The target is a porin domain-containing protein from Hydrogenophilus, possibly a single domain of it: MSVDDAGTMDAGGKKVEAGWSKAGDVRAWEVAAGFSPAEHWEIGVAWDREKDHASRERDRGGSLSVKWVPVQTDTGWSVGALFELGHRQWRSHATDEKDTYQTMSALGLATYRTNAHVIHLNVGVARDTQSDENTAVWGLGYEYELAETVALLAQYYGEEGSSPVRGVGVRWTVAEGMKVGVMVDRTTGRDRETAVALSWAWEF

The starting binder is a nanobody, numbered sequentially along its chain: QVQLVETGGGLVQPGGSLRLSCTASGFTLSKRLITWYRQAPGKQRELVAVILSKDDSTNYTDSVRGRFTISRDNTKNMVYLQMNSLKPEDTAVYYCNVYRYGSWGQGTQVTVSS

The predicted pose of the binder on its target:
């Protein structure tokens, strides 16, 4: 899911994640690793690459994130924040040019859990060194526990100045601490684009 | 939602010239990485020109190098694509795009026909 949860691993917990996505002629890969040095805290690093095969453009980058969830519950509200810094490079093989830029974001996170239902809320700001402007970002996520090992997912998210995205998916627990997932996302409005994403996660 | 608006397309004979314009209301195009793309019927969208964010340096694909010129006018908040020595192969819908901004405009049709 692109909407973040207000939750961390237990202290000393570790995770690795991998993903693949396709939207039209754009394909992307991502990998991430996370570590919780203390209760209510999670530090992550990620690397991703996306390539537009039609225009022969590529964007790749790395990021560092910190998640803090001071209020974390199994039922009811959990509340936290997520901060991220990134460094990215755009490149075009068509013109043999490249450009680099920095990104940063801060999100407020909330998650409500009741029975088989989970709702996620994200509200925050993002900024990059090219525009030097703050952009509002937001997200709404929903999970339904269809079975002990299967969750249905829905999301609706966006940022200021762009068309919102809506999506649905499924997440399976395939082994202890190991999950796989599929999301189908579509932008709304006049720039409609459908994306398929595959994900894998392992928490140990 | 901010949209980019492309104008200046039309019908022209081979060897002719057109100047395309790109603008956005309420959004600054200066200091941005701006690209021009084109898409002919039944073909994939291809990048034709770029102007870089940090130094306004420009570059082009080989098929248009020497014939097309991308430029930026910060006082008017506009980006241009000057197209000279047009060929029938240049017939396409032309789009401008701001890198990392998620919206495409409607584009402007350029038709080069004798």

The site spans target strands bearing E57, D59, R88, W90, E97, D99, Y101 and D128, with loops contributing D25, T95, Q130 and D191. Every structure here, and every rise, fall or tie, is a computational estimate, not a measurement. Substitutions are made on the template, the best binder so far, and residues are the binder's unless assigned to the target.

What happens with L33V in CDR1 plus Y99E and Y101R in CDR3? Predicted affinity falls sharply, and the binder cannot be placed reliably. In the template, L33 and Y99 both lie against target W90, Y99 hydrogen-bonds to target D59, and Y101 touches target G161. An acid beside D59 may be repelled, but the substitutions cannot be judged separately.

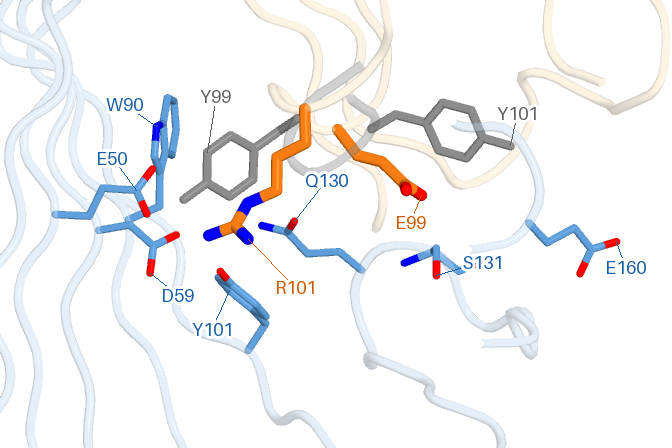
Y99E and Y101R are shown with target D59, W90, Y101 and E160, old side chains in gray, new in orange and target residues in blue. In every panel, a dashed line is a polar contact in that particular model; the text counts only contacts that most of the models share.

How does L52F in CDR2 fare alone? It scores far below the template in the prediction. L52 rests against target E97, whereas the variant has no dependable pose. Perhaps a rigid ring cannot fit where leucine does.

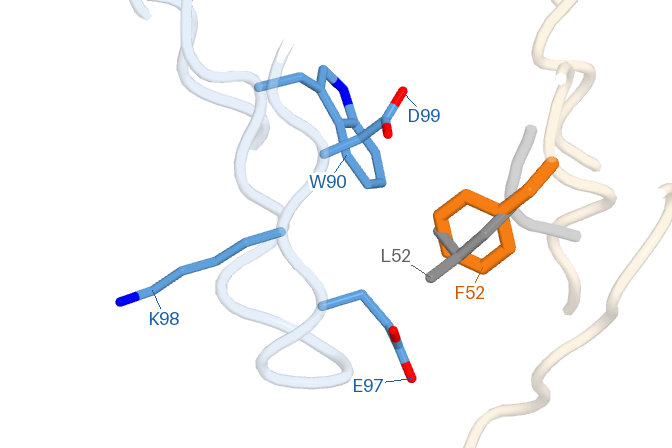
L52F is shown with target W90, E97, K98 and D99.

What about K31M in CDR1 with S53K in CDR2? Predicted affinity is lower. Either residue at 31 only grazes target Q130. K53 gives up serine's hydrogen bonds to target D99 for one to the backbone of target T129. Since Y101 also trades target G161 for E133, the long lysine may be nudging the binder out of position.

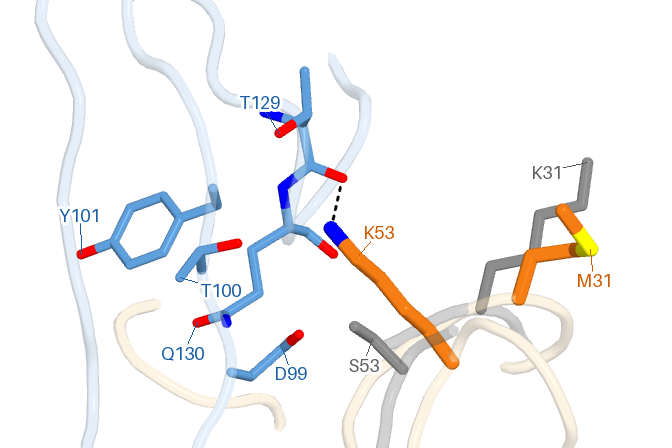
S53K and K31M appear with target D99, T129 and Q130.

Does combining L33G with CDR3's Y101P and G102N help? This design is much less likely to bind, by the model, and its placement is uncertain. Glycine removes the side chain covering target W90 and D99, while proline and asparagine restrict the loop near target G161. Either effect could be responsible.

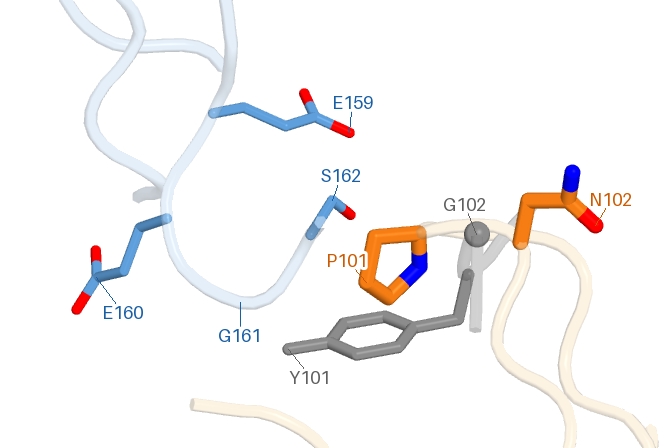
Y101P and G102N, with the variant laid onto the template's pose, appear by target E160, G161 and S162.

What does S57E do in CDR2? Predicted affinity is essentially unchanged, and the template stays. Serine has no lasting target contact. Glutamate brings a like charge near target E97, and Y101 leaves target G161, but an exposed side chain can probably turn away at little cost.

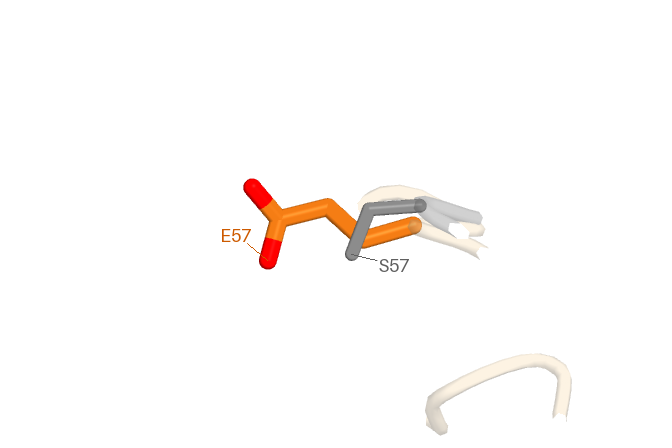
S57E is shown, with no target residue close enough to draw.

And I34V in CDR1, D55N in CDR2 and Y99L together? Predicted affinity rises, making this the template. Positions 34 and 55 have no steady target contact before or after. L99 loses tyrosine's hydrogen bond to target D59, keeps target W90 and Y101, and reaches target Q130, which now hydrogen-bonds to S53 and the backbone of L33. A compact hydrophobic side chain may let the surfaces settle closer, though the credit belongs to the set.

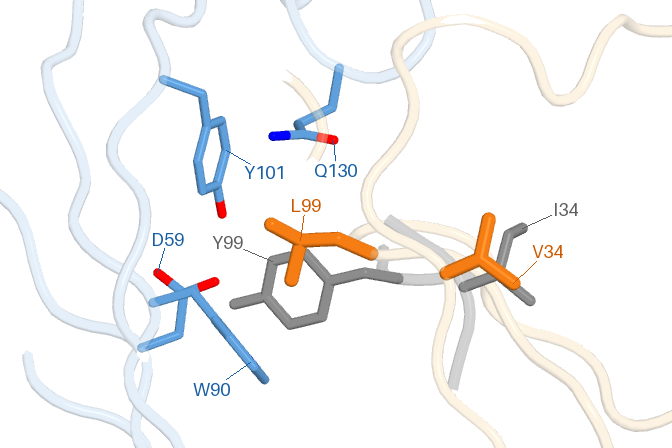
Y99L and I34V are shown with target D59, W90, Y101 and Q130.

Can CDR2 take L52P with S53D? The pair comes out far behind in the prediction, without a trustworthy pose. Proline replaces the leucine on target E97, and aspartate replaces a serine bonded to target D99 and Q130. Backbone strain and repulsion between acids are both plausible.

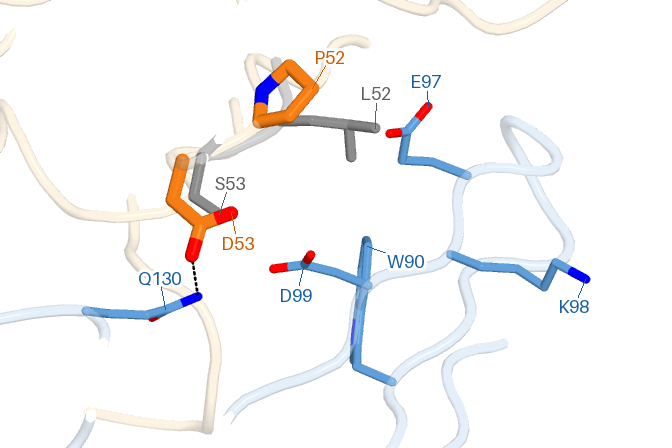
S53D and L52P appear with target W90, E97, D99 and Q130.

What follows from F27A and L33F in CDR1 with K54G in CDR2? Predicted affinity drops steeply, and no clear binding arrangement emerges. F27 and K54 only brush the target, but L33 sits against target W90 and D99, where a ring might crowd. Losing F27 could also loosen CDR1 itself.

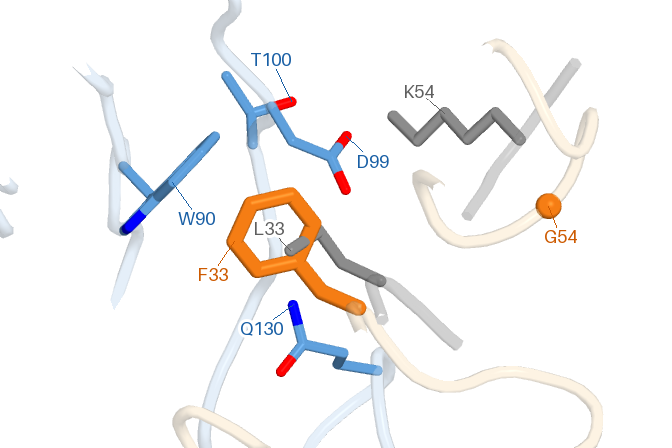
L33F and K54G are shown with target W90, D99, T100 and Q130.

Where does G102R in CDR3 lead? Predicted affinity is higher, and the substitution joins the template. Glycine has no stable contact, whereas arginine forms a salt bridge with target E50, and neighbouring Y101 gains a hydrogen bond to the backbone of target G161. A long, positive side chain seems to suit this acidic edge.

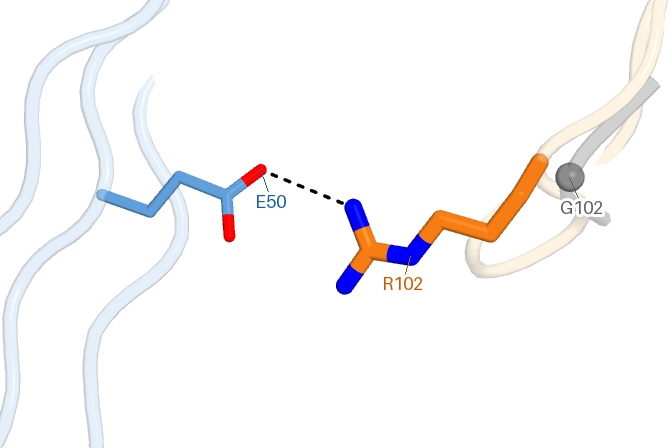
G102R is shown with target E50.

How do K31L and L52H compare? Together they score far below the template in the prediction. Position 31 stays peripheral. H52 keeps target E97 and adds target D99 and a hydrogen bond to the backbone of target K98, yet V50 leaves target W90 and R102 loses its salt bridge. As phenylalanine suggested, a ring here may disturb the wider fit.

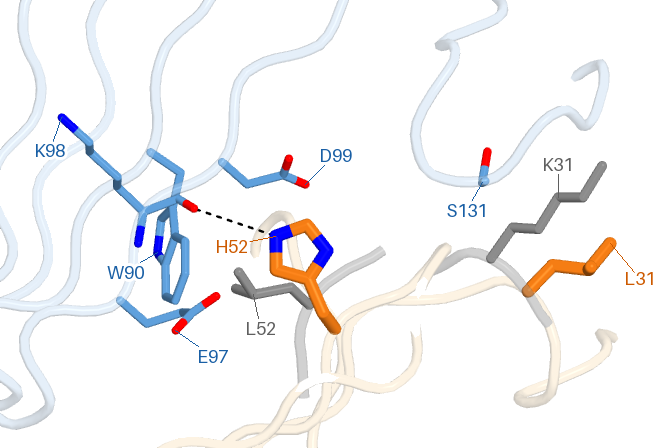
L52H and K31L appear with target W90, E97, K98, D99 and S131.

What comes of S53G with Y101L? This design comes out ahead in the prediction and becomes the template. S53's hydrogen bonds to target D99 and Q130 disappear, as does Y101's to target G161, and neither replacement makes a steady contact. N59 also lets go of target E97. The contacts do not explain the gain.

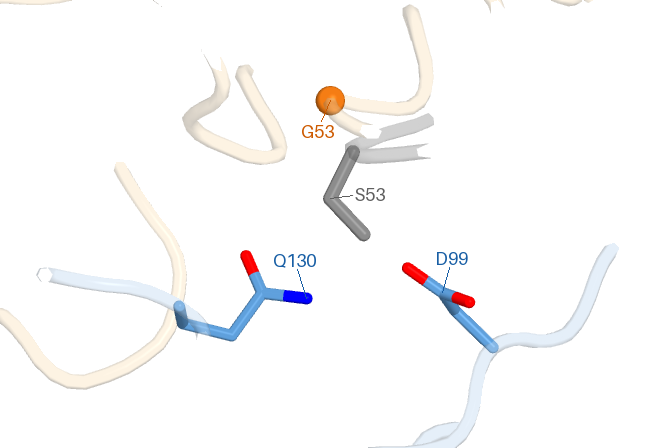
S53G is shown with target D99 and Q130.

Does pairing N59Y in CDR2 with R100I in CDR3 pay? Predicted affinity is far lower, with the pose unresolved. N59 hydrogen-bonds to the backbone of target T95. R100, although near the positive target R88, lies against target Y101 and forms a salt bridge with target D128. Isoleucine cannot supply that bridge, and tyrosine may be too bulky at 59.

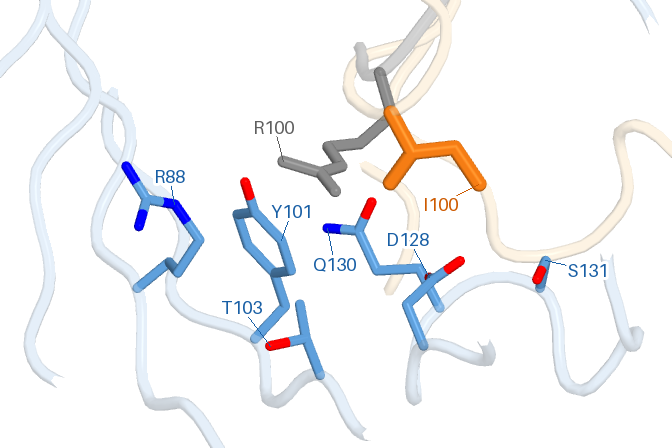
R100I appears with target R88, Y101, T103 and D128.

What if S57N accompanies L99D? The design is far less likely to bind, by the model. Position 57 loses only a glancing touch with target E97. D99 in the binder abandons leucine's contacts with target W90, Y101 and Q130 for target S131, while R32 and L33 lose their hydrogen bonds to target Q130. A short acid probably suits this aromatic patch poorly.

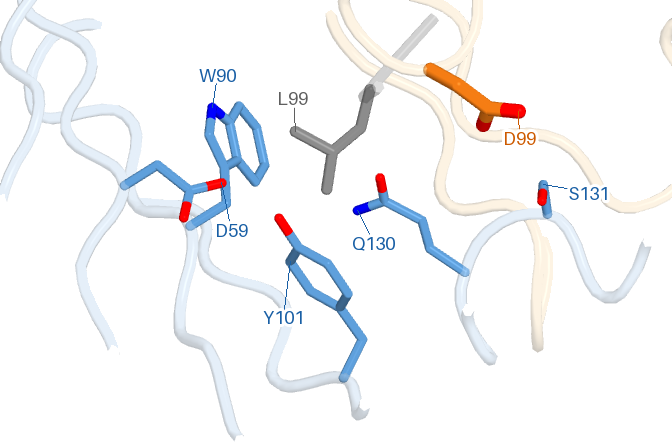
L99D is shown with target W90, Y101, Q130 and S131.

How about L33K, S57Y and N59Y? They finish far behind in the prediction, and the model cannot settle on a pose. Lysine puts a charge where leucine covers target W90, while the tyrosines add bulk near target E97 and T95. No one substitution can be blamed.

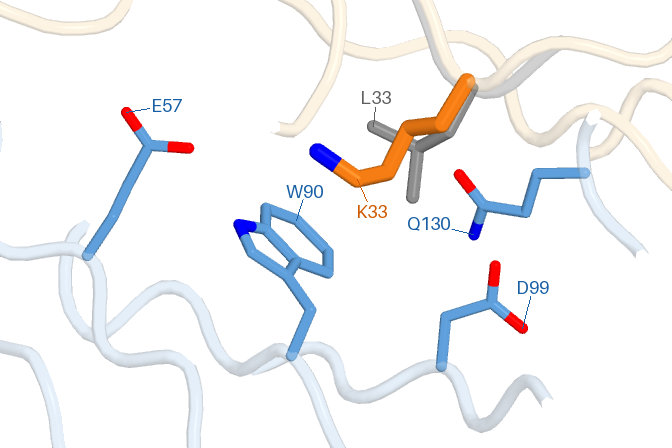
L33K appears with target E57, W90, D99 and Q130.

And L99E by itself? Predicted affinity falls a long way. Glutamate still touches target Q130, but leaves target W90 and Y101 and brings its charge near target D128. R32 and L33 again lose their bonds to target Q130. Repulsion and lost hydrophobic packing are likely causes, consistent with the other acidic substitutions at 99.

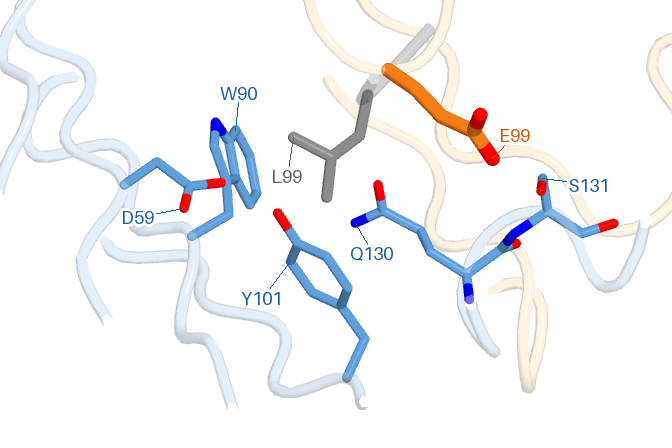
L99E is shown with target D59, W90, Y101 and Q130.

The best design overall carries I34V, S53G, D55N, Y99L, Y101L and G102R, with a confidently modelled interface and predicted affinity far above the start: QVQLVETGGGLVQPGGSLRLSCTASGFTLSKRLVTWYRQAPGKQRELVAVILGKNDSTNYTDSVRGRFTISRDNTKNMVYLQMNSLKPEDTAVYYCNVLRLRSWGQGTQVTVSS

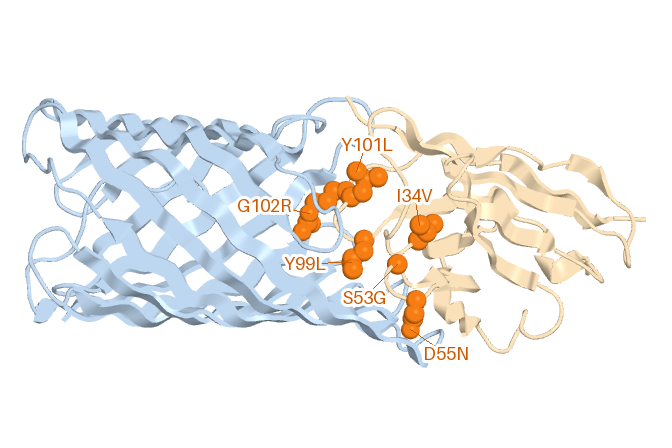
The final complex shows the target in pale blue, the binder in pale orange and the substituted side chains as orange spheres.

What, then, does this target want? The predictions favor medium-sized aliphatic side chains around target W90, Y101 and E97: leucines at 33, 52 and 99, alongside V50. Single substitutions support this at 52 and 99, while the evidence at 33 comes only from combinations.

Around that core, the preferred model keeps polar partners: R100 for target D128, K54 for target D99, N59 for target T95, R32 and the L33 backbone for target Q130, and framework Y37 and Q44 for target E57 and D25. Arginine is favored over glycine at 102, although its bridge to target E50 is not among the final contacts. Glycine is accommodated at 53, and 57 tolerates an acid.

The predictions argue against acids at 99 and rings at 52 and, less firmly, against charge at 53 or replacing L33, N59 or R100.